# Fitting an antibody Fv to the helices of a DUF4398 protein

The binder covers a helical surface of a bacterial DUF4398 domain-containing protein, where exposed leucine and methionine side chains lie among polar and charged neighbours. All structures and binding outcomes described here are computed, not measured.

Target sequence: MDRLVALAVVAVSLGACGGMSREAARREVQQLTVLYQENRPKFVVQKQEMIQAKSCERATALRAAADELVKEAAMSPSKDDTLTLVQMELNQAAKECRAK

Starting Fv: VH: QVQLQQSGPELEKPGASVKISCKASGYTFTGYLTNWVKQSHGKSLEWIGLIFPRYSYISYNQKFRGKATLTVDKSSSTAYMDLLSLTSEDSAVYFCARGKVRPNNFDYWGSGTPVTVSS VL: DIELTQSPAIMSASPGEKVTMTCSASSSVGPIHWYQQKSGTSPKRWIYDTSKLASGVPGRFSGSGSGNSYSLTISSVEAEDDATYYCQQDLLGLWTFGSGTKVEIK

This is the structural model for those sequences.
Amino acid sequence: MDRLVALAVVAVSLGACGGMSREAARREVQQLTVLYQENRPKFVVQKQEMIQAKSCERATALRAAADELVKEAAMSPSKDDTLTLVQMELNQAAKECRAK
Amino acid sequence: QVQLQQSGPELEKPGASVKISCKASGYTFTGYLTNWVKQSHGKSLEWIGLIFPRYSYISYNQKFRGKATLTVDKSSSTAYMDLLSLTSEDSAVYFCARGKVRPNNFDYWGSGTPVTVSS
Amino acid sequence: DIELTQSPAIMSASPGEKVTMTCSASSSVGPIHWYQQKSGTSPKRWIYDTSKLASGVPGRFSGSGSGNSYSLTISSVEAEDDATYYCQQDLLGLWTFGSGTKVEIK
Repeated sequence: MDRLVALAVVAVSLGACGGMSREAARREVQQLTVLYQENRPKFVVQKQEMIQAKSCERATALRAAADELVKEAAMSPSKDDTLTLVQMELNQAAKECRAK
Repeated sequence: QVQLQQSGPELEKPGASVKISCKASGYTFTGYLTNWVKQSHGKSLEWIGLIFPRYSYISYNQKFRGKATLTVDKSSSTAYMDLLSLTSEDSAVYFCARGKVRPNNFDYWGSGTPVTVSS
Repeated sequence: DIELTQSPAIMSASPGEKVTMTCSASSSVGPIHWYQQKSGTSPKRWIYDTSKLASGVPGRFSGSGSGNSYSLTISSVEAEDDATYYCQQDLLGLWTFGSGTKVEIK
């Protein structure tokens, strides 16, 4: 009982802060990176949807997750230019979303 | 020896357009970003945009959309910037600068192209 | 946009003095890069990834900082250090340069 109540309170508090978990945002950035490589026109559509959204929390969360993933990739011998290009696109989408 | 050779000074009238070139040598042009930077009257630096030829990727600072157009000629390893509808506010020195996708700092700079728009 | 405020805007120093300049960000950034520009020339990369010296940069230069506050230090200035120094944050799409610190050597 007490553990479930504590977990519910924590989950409600986290949900009130932005809706998208850090882990979900990180997975979506990796999926967007694959999409950018495989279907750039579809990626552009998804970017435009982020810019047009009523709320910019998703674009902001994805930008933050991309920043983390790029920093982690820089600590590895392999390079992933596409992830950094997706980071750039997400930074611009978040900025453009906020400017509306 | 990494070099970025820019076209010479430009003197233009208001309403004209100018095309600035940046010829790269000493590296694989398509594997790097080419950035463009504006410096007004020896003041601070403003990023205009970049081009990454490998992916046909172009990104602009929102402030310069409609003012600047970035292109490349891969066969000559040359980047270009067109400045459209010139006004006196476009009078500046314009630099091209190389960067990597990561880390994205400007490791080599061109000599700069002064553009003067007469009033 | 993230604003980078450099301080001081202008400083004077005599040869042999220690000089420290700062780059303050409006929000947490990192890493920060530094460029040296001498009058009438193009900028040169000077310090990158906050603390790494670019090739050919004298060992009297150092960079440090984290979060919102970064600095460039010259342990013992020389006449050739007369220049303007610019900081840069490299967050793509939010990318900015500082206003510059002009160092004048007496």

Binder residues carry H: or L: for the heavy or light chain, and target residues have no prefix. Numbering runs sequentially along each chain.

Initially, CDR-H2 covers L85 and M88, CDR-H3 meets D81 and T84, and CDR-L3 reaches M88, N91 and K95. Each round makes replacements in the incumbent, the best design so far.

## The loops along the L85–K95 helix

Round 1 makes H:Y57->W/L:L92->Y. H:Y57 lies against Y36 and L85 and hydrogen-bonds to E89, while L:L92 touches M88 and bonds to N91 through its backbone. The prediction is enhanced binding, and the variant becomes the incumbent. In a shifted pose, H:W57 covers M88 and E89 and hydrogen-bonds to Q92, while L:Y92 reaches D67. The larger rings may outweigh a lost salt bridge between L:D1 and K95.

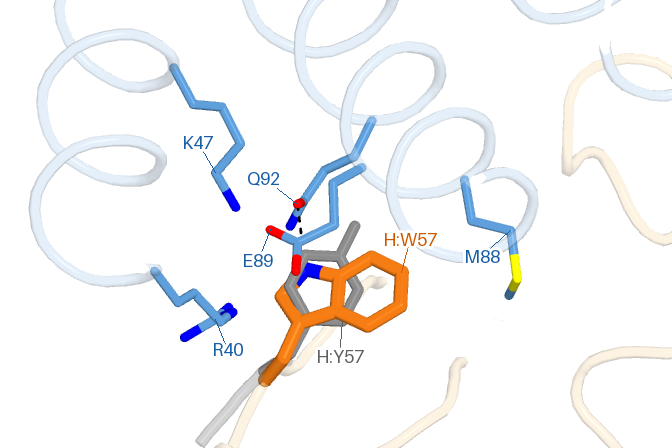
H:Y57->W near M88, E89 and Q92, with the old side chain gray, the new one orange and target residues blue. Dashes in these pictures mark polar contacts in a single prediction; the text follows the consensus of the predictions, so the two can differ.

Round 2 tries H:Y55->K/H:V101->L/H:N104->T/L:L91->F. H:Y55 rests on Y36 and R40, H:V101 on D81, T84 and L85, and L:L91 on K71, while H:N104 grazes M88. Carrying these replacements, the binder is expected to attach far less firmly. No reliable pose emerges, so contacts cannot explain the loss.

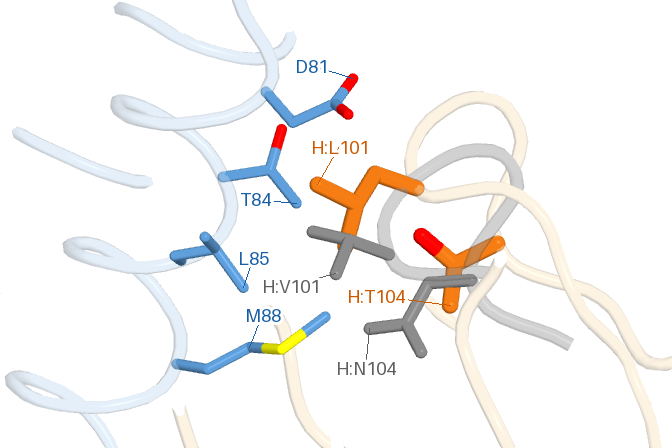
H:V101->L/H:N104->T beside D81, T84, L85 and M88.

Round 3 introduces H:P53->A/H:S56->G/L:L94->E/L:W95->T. Neither heavy-chain residue has a lasting target contact, whereas L:L94 touches K95 and L:W95 touches M88. The set pushes predicted binding sharply upward and is carried forward. L:E94 forms a salt bridge with K95, a plausible benefit of placing a carboxylate beside lysine. L:T95 leaves M88, but L:Y92 trades its backbone bond for hydrogen bonds to R63 and D67, and H:R102 reaches T84. No single replacement can take the credit.

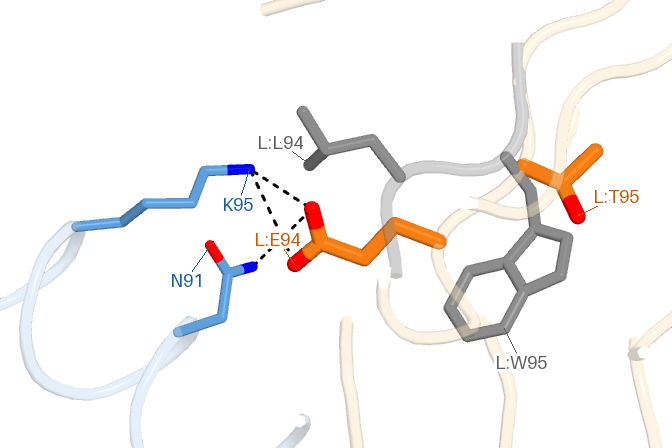
L:L94->E/L:W95->T beside N91 and K95.

## The M88 patch and its flanks

Round 4 tests H:Y55->W/H:W57->S/H:I58->L/L:Y92->I. H:Y55 touches Y36 and R40, H:W57 covers M88, E89 and Q92, the H:I58 backbone bonds to Q92, and L:Y92 spans R63, D67, Q87 and N91. Given these replacements, the binder is expected to bind far worse. The pose moves, leaving H:S57 bonded to E89 and L:I92 against K71. Losing both rings and the bonds to Q92, R63 and D67 probably contributes.

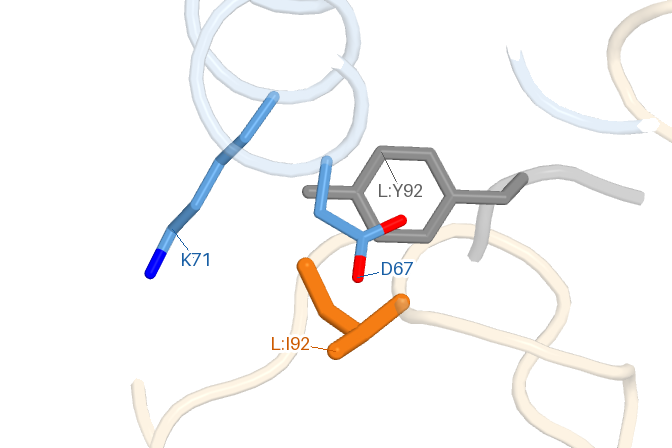
L:Y92->I with D67 and K71.

Round 5 makes H:W57->L/L:G93->D, replacing the tryptophan over M88, E89 and Q92 and a glycine that skims M88. The variant's modelled engagement with the target fades greatly. L:D93 bonds to N91, but in the altered pose H:L57 misses Q92 and L:Y92 loses its bonds to R63 and D67. Leucine may be too small, or aspartate may displace the light-chain loop.

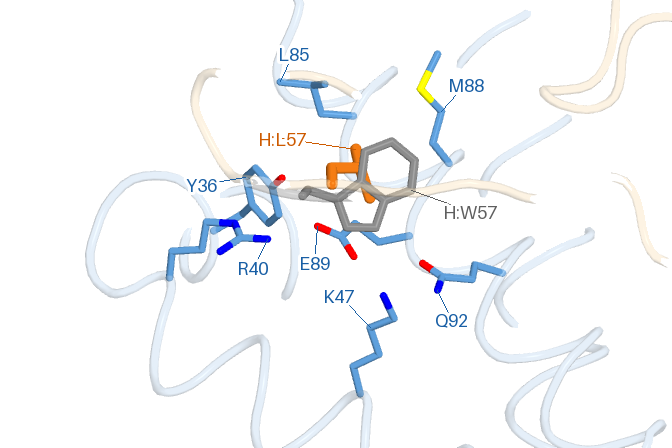
H:W57->L among L85, M88, E89 and Q92.

Round 6 tries H:W57->S/H:V101->Y, changing the same tryptophan and the valine on D81, T84 and L85. So edited, the binder is predicted to bind far less strongly. Its placement is uncertain, so lost packing at H:57 and crowding at H:101 remain conjectures.

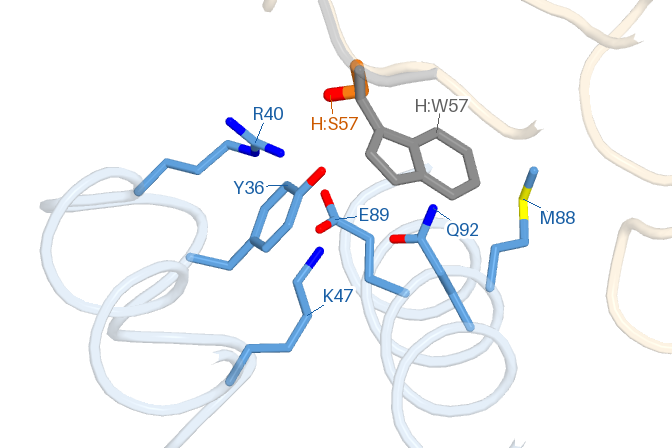
H:W57->S overlaid on the incumbent's pose near M88, E89 and Q92.

Round 7 examines H:W57->E/H:V101->I/L:G93->A. The tryptophan covers M88, E89 and Q92, the valine meets D81, T84 and L85, and the glycine brushes M88. The computed result is reduced binding. As the pose shifts, H:I101 keeps the valine's partners, L:A93 adds packing, and H:E57 bonds to Y36 and pairs with R40. However, the glutamate also approaches E89, and H:I58 releases Q92. Charge repulsion and lost aromatic cover may outweigh the gains.

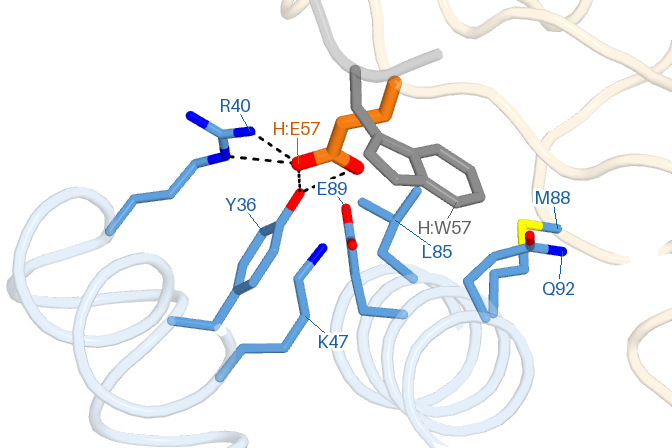
H:W57->E with Y36, R40 and E89.

Round 8 introduces H:F52->I/H:W57->H/H:R102->L/L:G93->F. H:F52 touches L85, H:W57 the patch around M88, and H:R102 T84, with L:G93 just reaching M88. With this set, the binder is expected to hold far less firmly. The complex cannot be modelled dependably, which leaves the cause open.

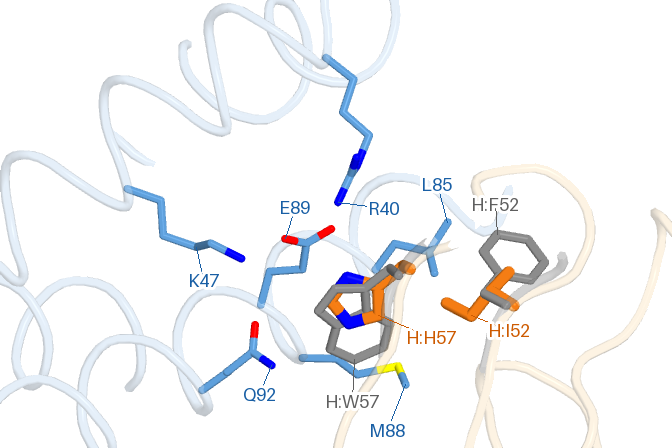
H:F52->I/H:W57->H overlaid on the incumbent's pose near L85, M88 and Q92.

Round 9 makes H:I58->T/L:Y92->W/L:G93->S. The isoleucine's backbone bonds to Q92, the tyrosine bonds to R63 and D67, and the glycine grazes M88. These replacements drive predicted binding steeply downward. Tryptophan lacks tyrosine's hydroxyl, but there is no trustworthy pose against which to check that explanation.

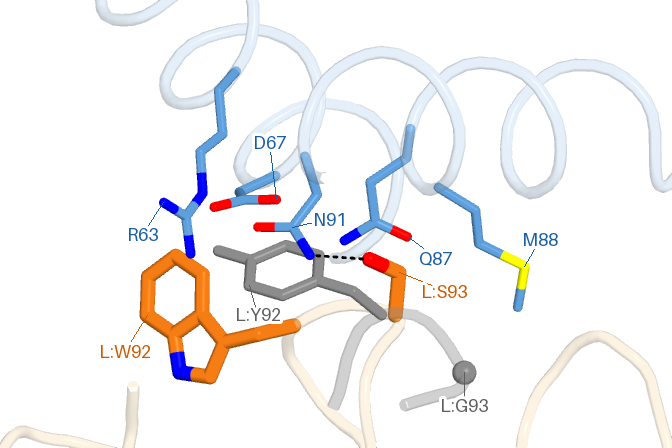
L:Y92->W/L:G93->S near R63, D67, M88 and N91.

Round 10 tests H:F52->H/H:W57->F/L:T95->S. H:F52 rests on L85, H:W57 covers M88 and E89 and bonds to Q92, and L:T95 has no persistent partner. Given these replacements, the binder is predicted to bind better, and it becomes the incumbent. H:H52 keeps L85, and L:S95 stays free of the target. H:F57 gives up the hydrogen bond but adds L85 to the tryptophan's footprint, while H:Y55 exchanges R40 for L85. Fuller burial of that leucine may explain the gain.

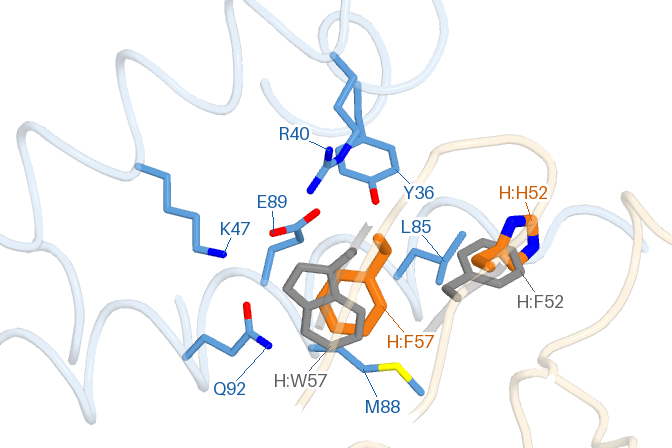
H:F52->H/H:W57->F around L85, M88, E89 and Q92.

## The D67 edge and the heavy-chain loops

Round 11 tries H:G31->Y/H:Y55->F/L:Y92->H/L:G93->N. The glycines lightly touch D81 and M88 respectively, H:Y55 meets Y36 and L85, and L:Y92 bonds to D67 amid R63, Q87 and N91. Predicted engagement weakens greatly. H:F55 adds R40 and L:N93 settles on M88, but L:H92 only brushes R63 and N91, suggesting that histidine cannot bridge the gap to D67.

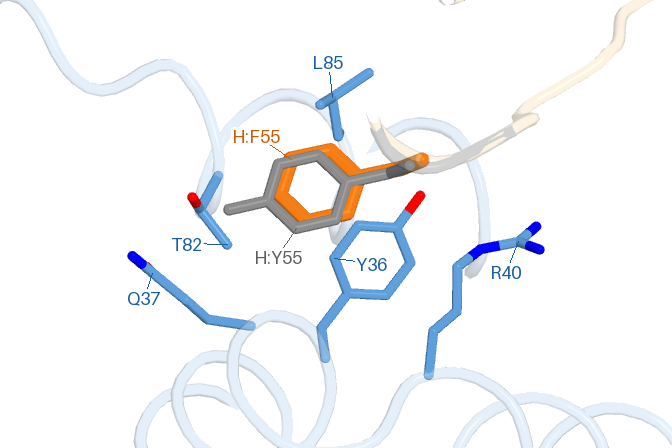
H:Y55->F beside Y36, R40 and L85.

Round 12 makes H:G56->S/H:I58->V/H:R102->Q/L:Y92->G. H:G56 skims R40, H:I58 bonds to Q92, H:R102 lies on V70 and T84, and L:Y92 occupies the D67 edge. Edited this way, the binder is predicted to bind much less strongly. H:V58 preserves the backbone bond, but H:Q102 loses V70 and L:G92 offers only a backbone bond to N91. The missing ring is a probable cost.

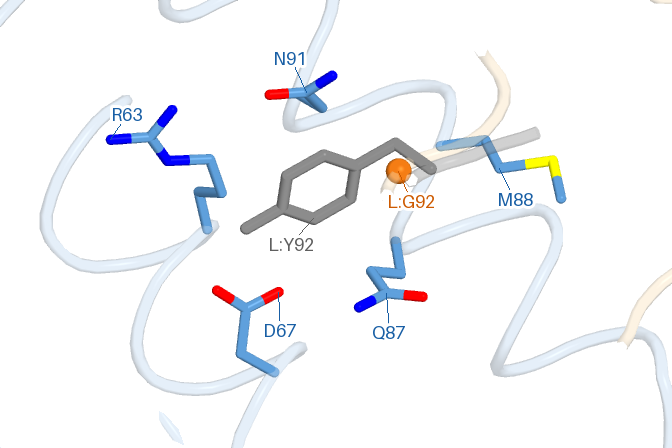
L:Y92->G with R63, D67, Q87 and N91.

Round 13 examines H:S59->Y/L:Y92->N, where the serine scarcely reaches Q92 and the tyrosine bonds to D67. The prediction is greatly reduced binding. H:Y59 bonds to N91 and L:N92 to Q87 and N91, yet L:N92 misses R63 and D67, and H:F57 leaves Q92. New hydrogen bonds apparently do not repay the lost aromatic packing.

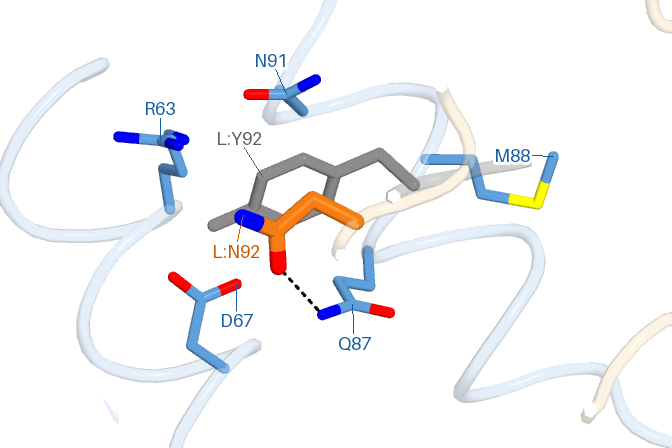
L:Y92->N with R63, D67, Q87 and N91.

Round 14 introduces H:F57->L/H:V101->I/L:Y92->F. H:F57 spans L85, M88, E89 and Q92, H:V101 meets D81, T84 and L85, and L:Y92 bonds to D67. Carrying this set, the binder is expected to attach much less firmly. H:I101 keeps the same partners, but H:L57 loses L85 and Q92, and H:H52 also leaves L85. L:F92 touches D67 without bonding to it. Both the thinner packing and the absent hydroxyl may matter.

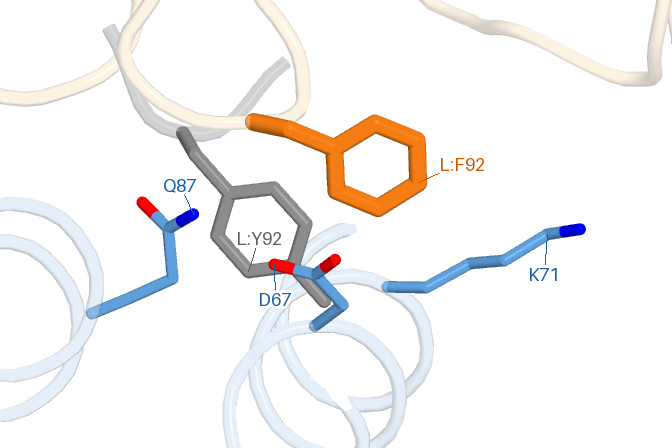
L:Y92->F near D67, K71 and Q87.

## The helical face from D81 to K95

Round 15 tests H:Y55->N/H:I58->W/H:V101->Q/L:E94->R. H:Y55 and H:V101 both touch L85, H:I58 bonds to Q92, and L:E94 pairs with K95. The combination pushes modelled binding far downward. No dependable structure shows why, although arginine beside K95 could turn attraction into repulsion.

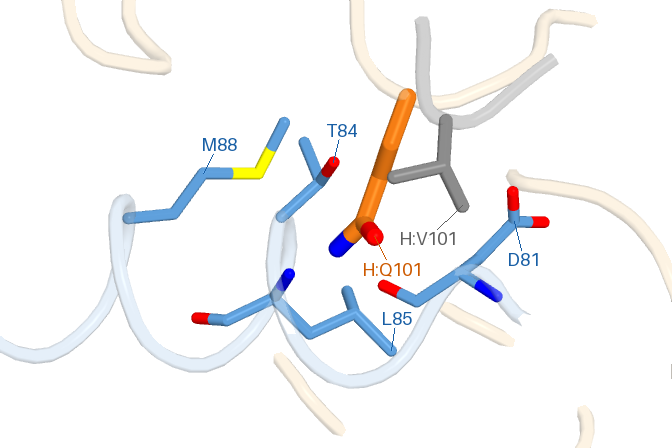
H:V101->Q overlaid on the incumbent's pose near D81, T84 and L85.

Round 16 makes H:G56->L/H:F57->Y/H:S59->T/L:Y92->F. H:G56 and H:S59 graze R40 and Q92 respectively, H:F57 covers the M88 patch, and L:Y92 holds the D67 edge. Given these replacements, the binder is expected to bind much worse. H:Y57 preserves the ring's packing and, like H:T59, bonds to Q92, whereas L:F92 loses R63 and the D67 bond. This points to the light-chain hydroxyl, though replacing glycine could also strain CDR-H2.

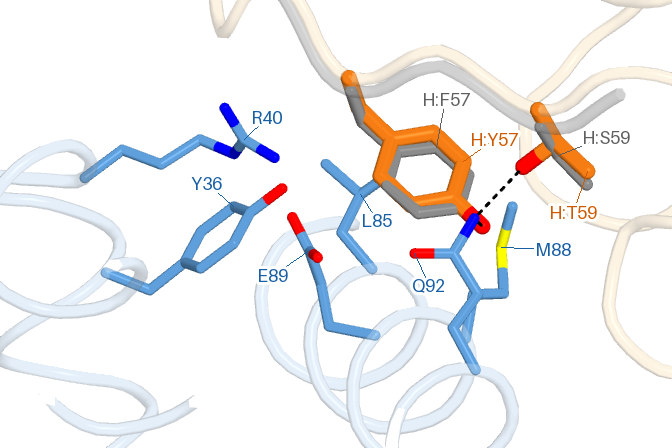
H:F57->Y/H:S59->T beside L85, M88, E89 and Q92.

Round 17 tries H:F57->N/L:G93->A, replacing the ring across L85, M88, E89 and Q92 and the glycine at the fringe of M88. Computed engagement falls off sharply. H:N57 bonds to Y36 and E89 and still touches M88, but leaves L85 and Q92, while H:Y55 loses Y36. Since L:A93 still only brushes M88, the lost ring is the likelier cause.

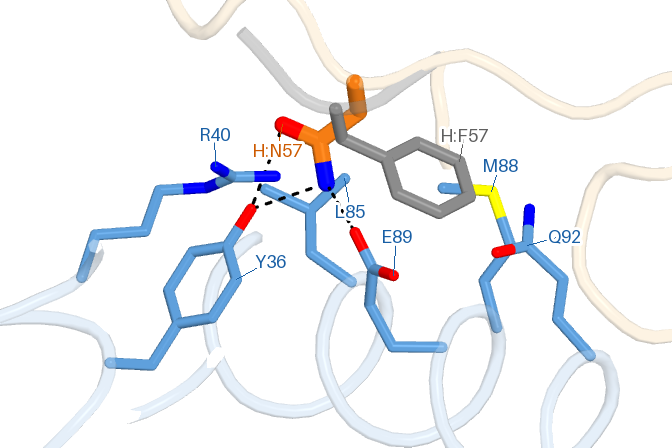
H:F57->N among Y36, L85, M88 and E89.

Round 18 makes H:H52->Y/H:F57->H. Both original residues touch L85, with H:F57 extending over M88, E89 and Q92. So edited, the binder is predicted to bind far less strongly. H:Y52 keeps L85, while H:H57 bonds to E89 but loses L85 and Q92. A smaller, more polar ring seems a poorer cover for this patch.

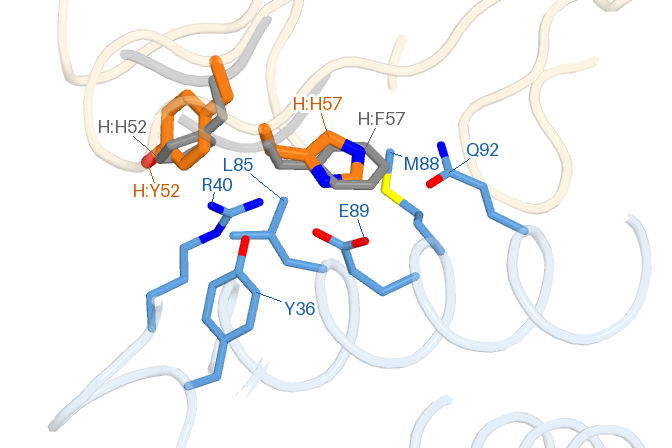
H:H52->Y/H:F57->H around L85, M88, E89 and Q92.

## The interface as a whole

The best design is the incumbent from round 10, which builds on rounds 1 and 3. It differs from the start by H:F52->H/H:P53->A/H:S56->G/H:Y57->F/L:L92->Y/L:L94->E/L:W95->S and is predicted to bind far better, with a confidently modelled interface.

Final Fv: VH: QVQLQQSGPELEKPGASVKISCKASGYTFTGYLTNWVKQSHGKSLEWIGLIHARYGFISYNQKFRGKATLTVDKSSSTAYMDLLSLTSEDSAVYFCARGKVRPNNFDYWGSGTPVTVSS VL: DIELTQSPAIMSASPGEKVTMTCSASSSVGPIHWYQQKSGTSPKRWIYDTSKLASGVPGRFSGSGSGNSYSLTISSVEAEDDATYYCQQDLYGESTFGSGTKVEIK

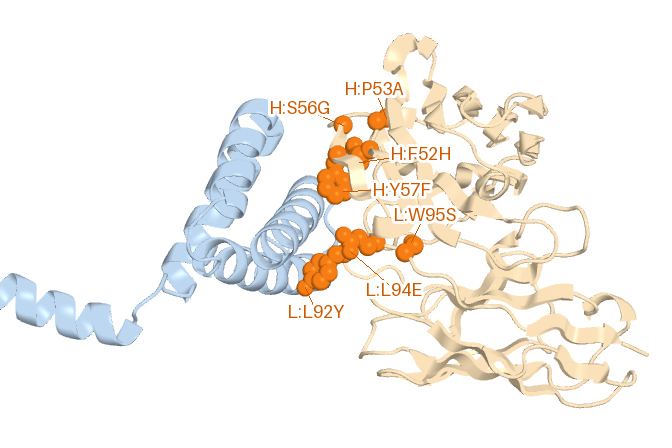
The final complex, with the target pale blue, the binder pale orange and side chains that differ from the start as orange spheres.

Because replacements always come in groups, preferences at single positions are inferences. The predictions favor a large, nonpolar aromatic ring at H:57, with phenylalanine spanning L85, M88, E89 and Q92 in the best design. They favor tyrosine at L:92, which lies against R63, Q87 and N91 while hydrogen-bonding to D67, and glutamate at L:94 opposite K95. In support, the rings of H:H52 and H:Y55 join the compact H:V101 around L85, the long H:R102 side chain covers V70 and T84, and the H:I58 backbone bonds to Q92.

The predictions disfavor aliphatic, small polar or acidic side chains at H:57, as well as histidine there. Every variant that gives up L:Y92, even for phenylalanine, fares worse, as does every variant replacing H:Y55, H:I58, H:V101 or L:G93. On this surface, the predictions favor keeping aromatic packing and complementary charge over trading either for additional hydrogen bonds.